Biochemist: A target histidine sits between two tyrosines and a glutamine of our starting minibinder. The target is a YpoC-like domain-containing protein from Bacillaceae.

Target sequence: MMGGCIIAVPEELLTPFFFPDESMEWKEEYSSGYFPEITFIHEAAHYAGLNSMKPWEHREDAIPSLLAAWGDTISSLRNHFKERKPHETKMGMKQATGLFLQYLFWTNGNPVCFPLAKIEKLPGKPVNVHERLSFILSRPTLYHSFIQLEELMKEQEKQYAKLKLSQ

Starting binder: DIVVERAAEELAKLPGFDEALFKEFIRETYGNQSLSAFLKTPEQLEIYVNHVADTYLEWAAAKNA

Predicted structure:
Amino acid sequence: MMGGCIIAVPEELLTPFFFPDESMEWKEEYSSGYFPEITFIHEAAHYAGLNSMKPWEHREDAIPSLLAAWGDTISSLRNHFKERKPHETKMGMKQATGLFLQYLFWTNGNPVCFPLAKIEKLPGKPVNVHERLSFILSRPTLYHSFIQLEELMKEQEKQYAKLKLSQ
Amino acid sequence: DIVVERAAEELAKLPGFDEALFKEFIRETYGNQSLSAFLKTPEQLEIYVNHVADTYLEWAAAKNA
């Protein structure tokens, strides 16, 4: 088994919502595949200068695994809200929001980067995405936030289709 | 807004329901957003209504702490 280590979360990814401890685990196996379910692992490697896949440069190859993880996460989240499991919904919303951010940035050819104001530079994005994501991040356990996140993803799928046509 | 109306109806079954306080909660938490705008199914409506009611009760309890 390849060894793992703890690395500091790069400055570009420091946000308490995703990384309250400001650290993350790196494993050598992450250098040779796409792992969208490990939130921002490719961005972290990129910003830390580690050798890794760059999904935003190979989006047609990387997006299928992201959408599969999204489908599983949304299905699980829907059940957690239905069953009133607040701990599970918080964890699931963190995961789903990370997947959306990766989709938003990678479909524009960019790694995820904070602060969220960086979203304003992206050419293909949902209407008012910065304000809508800020609401979700401040109130991640509201069912309204889950509904909005699903709508944001649907809107970005349409944006990605448009971006591909304009190439 | 059907979600807000339905949540108020469920909460009114409880003793001591304060409708003005509930309206304050709605404005503070959701602002002017339509909660019903993206509803697709009756199941989503029921989940939404129950969650709004539960969230209000937690919010109201915190104000009394």

Structural biologist: That is His144. The binder has 65 residues, so higher numbers always mean the target. All structures and changes in binding here are computed, with no experimental confirmation.

Biochemist: What does Gln44Met/Tyr48Leu do in binder helix 3?

Structural biologist: Gln44 grazes target Tyr143 and Ile147, while Tyr48 lies against Tyr143 and His144, hydrogen-bonding to the latter. The modelled interface deteriorates sharply. No reliable docking emerges, so neither mutation can be singled out.

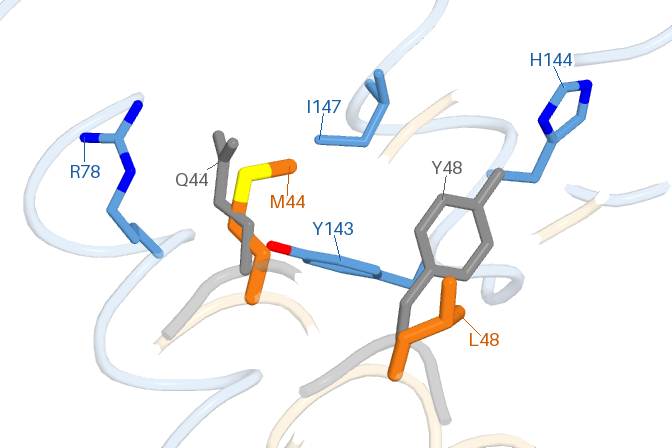
Gln44Met/Tyr48Leu near target Tyr143, His144 and Ile147, with old side chains gray, new ones orange and target residues blue. In every panel, a dashed line is a polar contact in that particular model; the text follows the consensus of the predictions, so the two can differ.

Biochemist: And Glu43Asp, in the same helix?

Structural biologist: Glu43 forms a salt bridge with target Lys82. Predicted binding is essentially unchanged, and we keep the starting design. The shorter aspartate loses the bridge, perhaps offset by new loop contacts with His144 and Gln148.

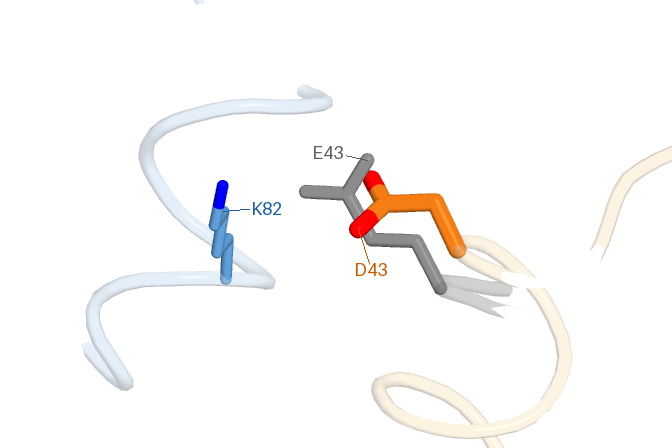
Glu43Asp beside target Lys82.

Biochemist: What about Ala8Lys/Phe38Tyr?

Structural biologist: Ala8, in helix 1, has no stable target contact; loop residue Phe38 rests on Ile147 and Glu151. The modelled interface improves, making this the working design. Lys8 stays unengaged, Tyr38 adds Gln148, and Thr29 meets Arg139. Tyrosine's hydroxyl may suit that polar patch, though the mutations are not separated.

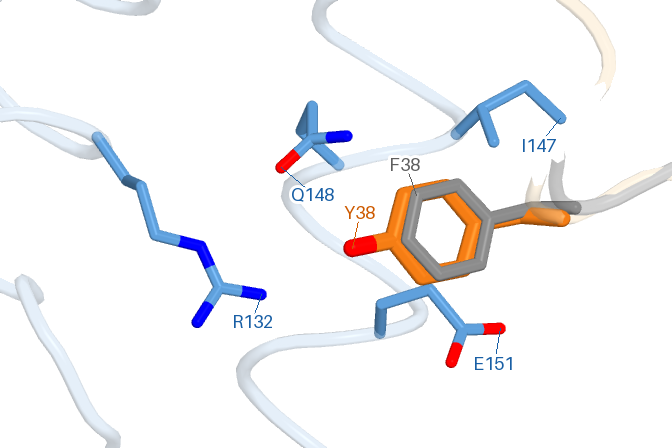
Phe38Tyr with target Ile147, Gln148 and Glu151.

Biochemist: How does Ile47Leu fare?

Structural biologist: Ile47, in helix 3, touches target Phe81, Lys82 and Tyr143. This variant is a poorer predicted binder. Leucine loses Phe81, as does His51, while Asn50 leaves Arg84 and Thr29 leaves Arg139. Moving the side-chain branch may unsettle the neighbours in this design.

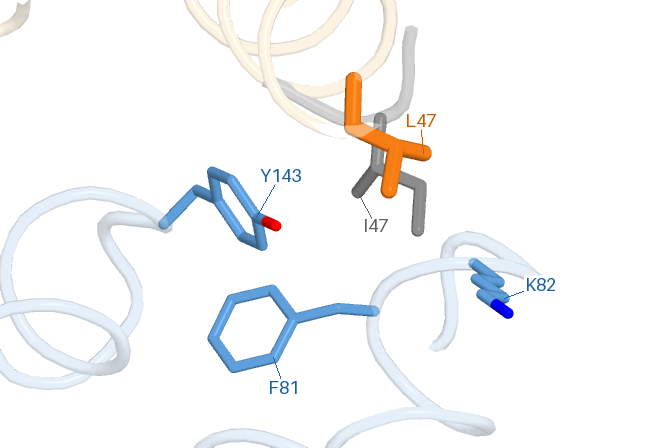
Ile47Leu with target Phe81, Lys82 and Tyr143.

Biochemist: And Asn50Ile, one turn along?

Structural biologist: Asn50 leans on target Arg84. The modelled interface improves, and the mutation joins the working design. Isoleucine keeps that contact, plausibly suiting the hydrocarbon stretch of arginine better. Tyr48 gains Ile147, and His51 gives up Leu142 but hydrogen-bonds to the Phe81 backbone.

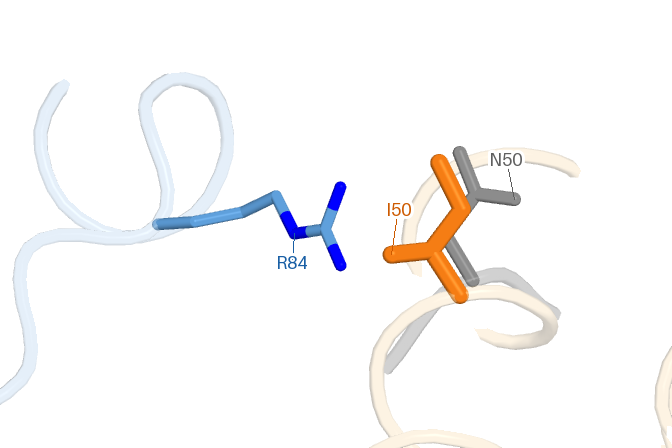
Asn50Ile beside target Arg84.

Biochemist: What comes of Gln44Glu/Ile47Met?

Structural biologist: Gln44 brushes target Tyr143 and Ile147; Ile47 now touches Lys82 and Tyr143. The modelled interface holds about level, so neither mutation is kept. Methionine adds Phe81, but Glu44 approaches the similarly charged Glu150, and Glu43 loses its salt bridge. Gains and losses may cancel.

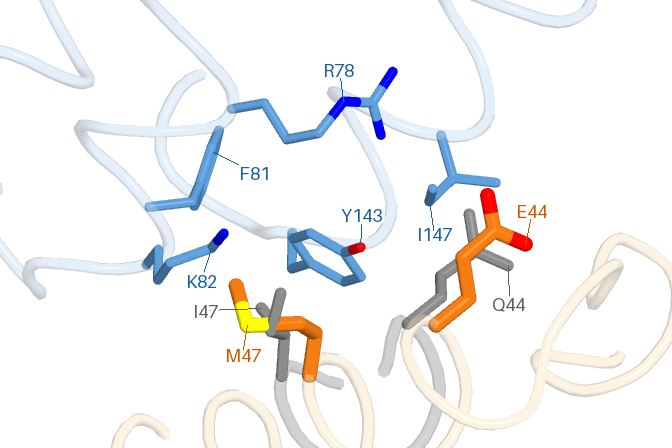
Gln44Glu/Ile47Met among target Phe81, Lys82, Tyr143 and Ile147.

Biochemist: What about replacing two rings, with Tyr38Glu/Tyr48Thr?

Structural biologist: Tyr38 covers target Ile147, Gln148 and Glu151; Tyr48 touches Tyr143 and Ile147 and hydrogen-bonds to His144. The result is a poorer predicted binder. Glu38 retains only Glu151, Thr48 only Tyr143, and Ile50 leaves Arg84. Charge repulsion and lost packing could both contribute.

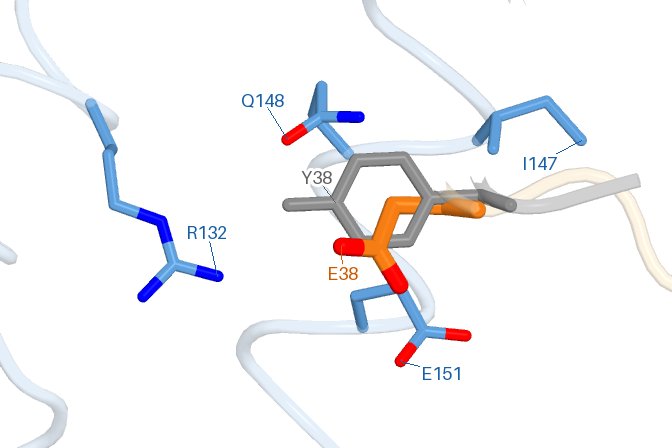
Tyr38Glu near target Ile147, Gln148 and Glu151.

Biochemist: And Tyr48Gln alone?

Structural biologist: It removes that same ring from target Tyr143, His144 and Ile147. We get a better predicted binder, our new working design. Glutamine still contacts Tyr143 and His144, without the hydrogen bond; Leu39 picks up Ile147, and His51 loses its bond to Phe81. Glutamine may offer a useful mix of reach and polarity.

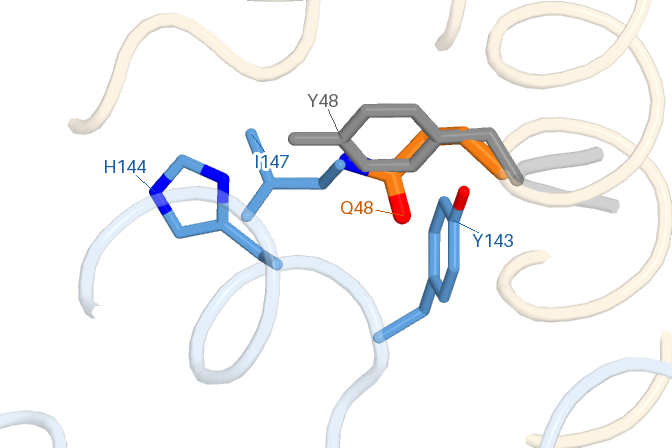
Tyr48Gln with target Tyr143, His144 and Ile147.

Biochemist: What happens with Glu28Asn/Glu43Val?

Structural biologist: Glu28, in helix 2, has a backbone hydrogen bond to target Arg139, and Glu43 pairs with Lys82. The modelled interface deteriorates severely. The binder docks differently, and neither replacement holds a contact. Removing two negative charges near basic residues might be responsible.

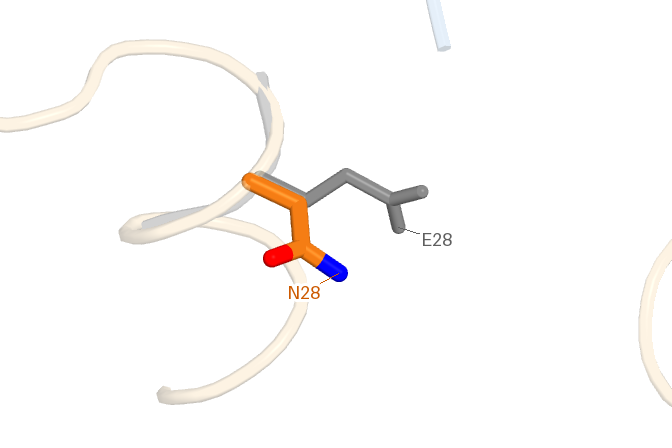
Glu28Asn, with the old binder overlaid on the new pose and no target residue near enough to draw.

Biochemist: And Leu35Phe/Ala37Gly in the binder loop?

Structural biologist: Leu35 sits against target His144, and Ala37 skims Ile147. This is a much poorer predicted binder. Phe35 still meets His144 and Gly37 has no lasting contact, which hardly explains such a drop. A bulky ring or a looser loop might be the cause.

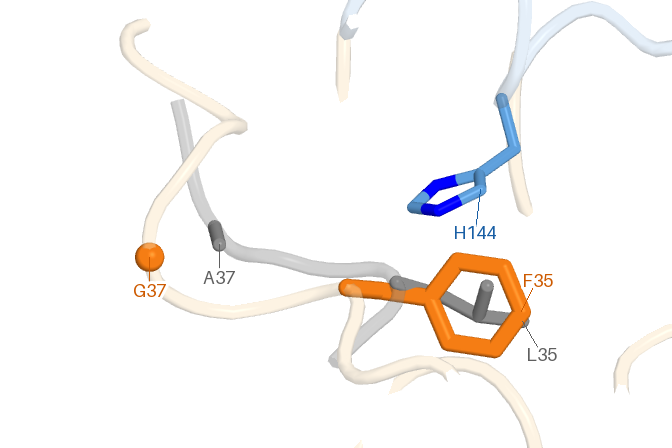
Leu35Phe/Ala37Gly near target His144.

Biochemist: What does Ile47Leu do in the current working design?

Structural biologist: Here Ile47 contacts target Lys82 and Tyr143. The modelled interface improves, and leucine is carried forward. It keeps both partners, while Gln48 hydrogen-bonds to His144, Gln33 bonds to Gln148, and Tyr38 also reaches Gln148. The earlier Ile47Leu variant lacked Ile50 and Gln48, so these neighbours probably change how leucine fits.

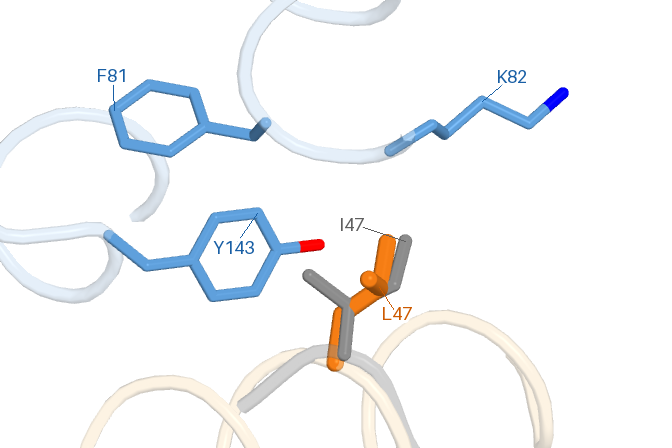
Ile47Leu beside target Phe81, Lys82 and Tyr143.

Biochemist: How about Leu35Val?

Structural biologist: Leu35 flanks target His144. With valine, the modelled interface deteriorates. It scarcely reaches the histidine, and Gln48 loses both packing and hydrogen bonding there. Leucine's length and shape seem to support this cluster.

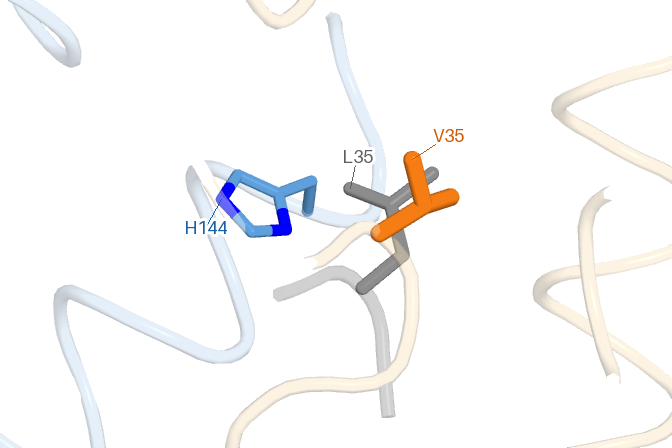
Leu35Val beside target His144.

Biochemist: And Tyr38Asn?

Structural biologist: Tyr38 lies across target Gln148 and Glu151. Predicted binding hardly moves, and tyrosine stays. Asparagine keeps only Glu151, and Gln33 loses its bond to Gln148, suggesting that the ring and those Gln148 contacts are dispensable here.

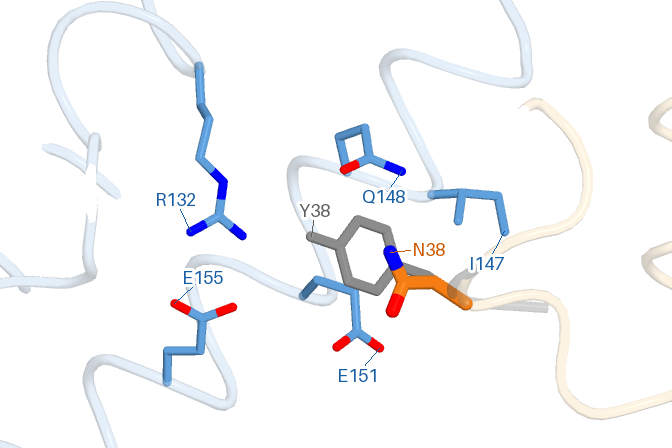
Tyr38Asn near target Gln148 and Glu151.

Biochemist: What does shortening a side chain with Gln44Asn do?

Structural biologist: Gln44 now rests on target Ile147. The mutation yields a poorer predicted binder. Asparagine hydrogen-bonds to Tyr143 instead, and Tyr30 loses His144. The new bond apparently cannot repay the lost packing.

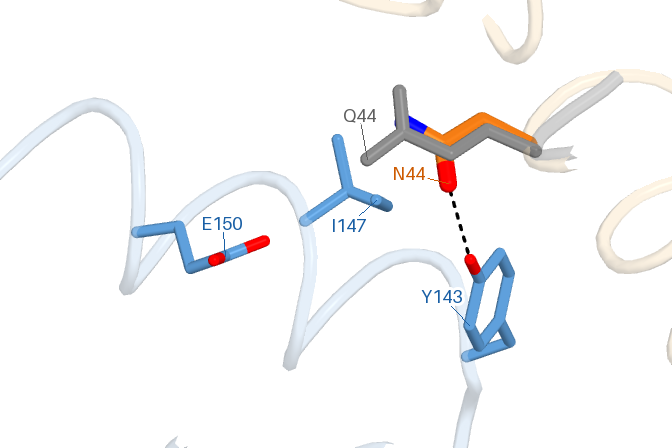
Gln44Asn with target Tyr143, Ile147 and Glu150.

Biochemist: And Thr29Ile in helix 2?

Structural biologist: Thr29 touches target Arg139 and Leu142, with a backbone hydrogen bond to the arginine. The variant is a comparable predicted binder and is not adopted. Isoleucine touches both without that bond, so packing may suffice here, even though Gln33 loses its bond to Gln148 and His51 leaves Arg84.

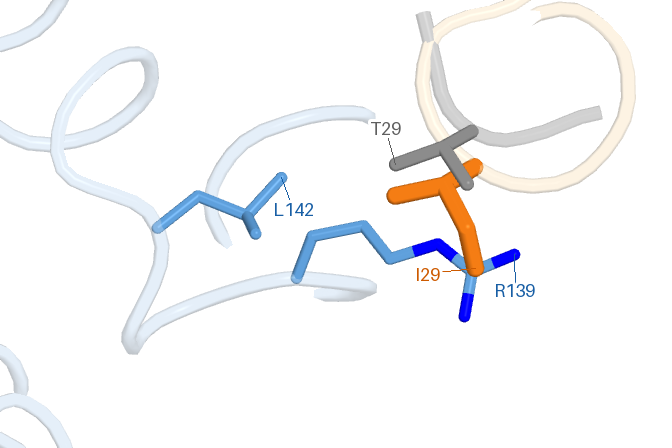
Thr29Ile beside target Arg139 and Leu142.

Biochemist: What about Ile50Arg?

Structural biologist: Ile50 lies along target Arg84. The modelled interface deteriorates. Arg50 merely grazes Lys82, and His51 loses Phe81 and Arg84, although Glu58 gains a salt bridge to Arg84. A positive charge probably fits badly between two basic target residues.

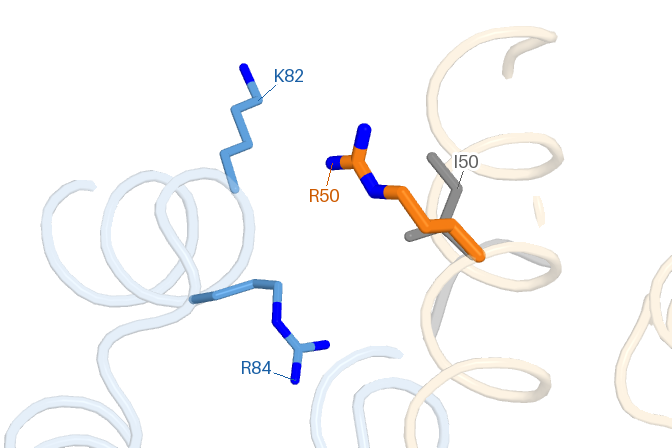
Ile50Arg near target Lys82 and Arg84.

Biochemist: Which design comes out best overall?

Structural biologist: The one carrying Ala8Lys/Phe38Tyr/Ile47Leu/Tyr48Gln/Asn50Ile. It is a far better predicted binder than the start, with a confidently modelled interface.

Final binder: DIVVERAKEELAKLPGFDEALFKEFIRETYGNQSLSAYLKTPEQLELQVIHVADTYLEWAAAKNA

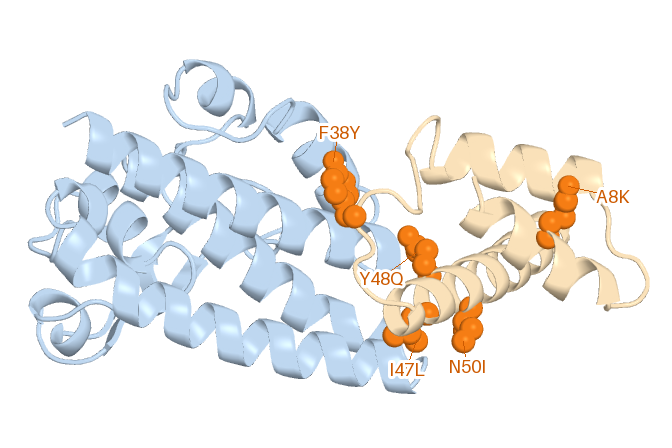
The final complex, with the target pale blue, the binder pale orange and side chains changed from the start as orange spheres.

Biochemist: So what does this target want from a binder?

Structural biologist: The predictions favor surrounding target His144 with binder Tyr30, Gln33, Leu35 and Gln48, combining packing with amide hydrogen bonds. Along helix 3, they favor hydrophobic side chains at 47, against Lys82 and Tyr143, and at 50, against Arg84, with the best shape at 47 depending on its neighbours. His51 meets Phe81, Leu39 and Gln44 cover Ile147, and helix 2 holds Arg139 and Leu142. Salt bridges join Asp54 to Arg84 and Lys40 to Glu151. Position 29 tolerates isoleucine, and 38 asparagine.

They disfavor shortening 35 or 44 and placing arginine at 50. Paired mutations give less certain warnings against an acid at 38, leucine or threonine at 48, phenylalanine at 35 with glycine at 37, and removing both acids at 28 and 43.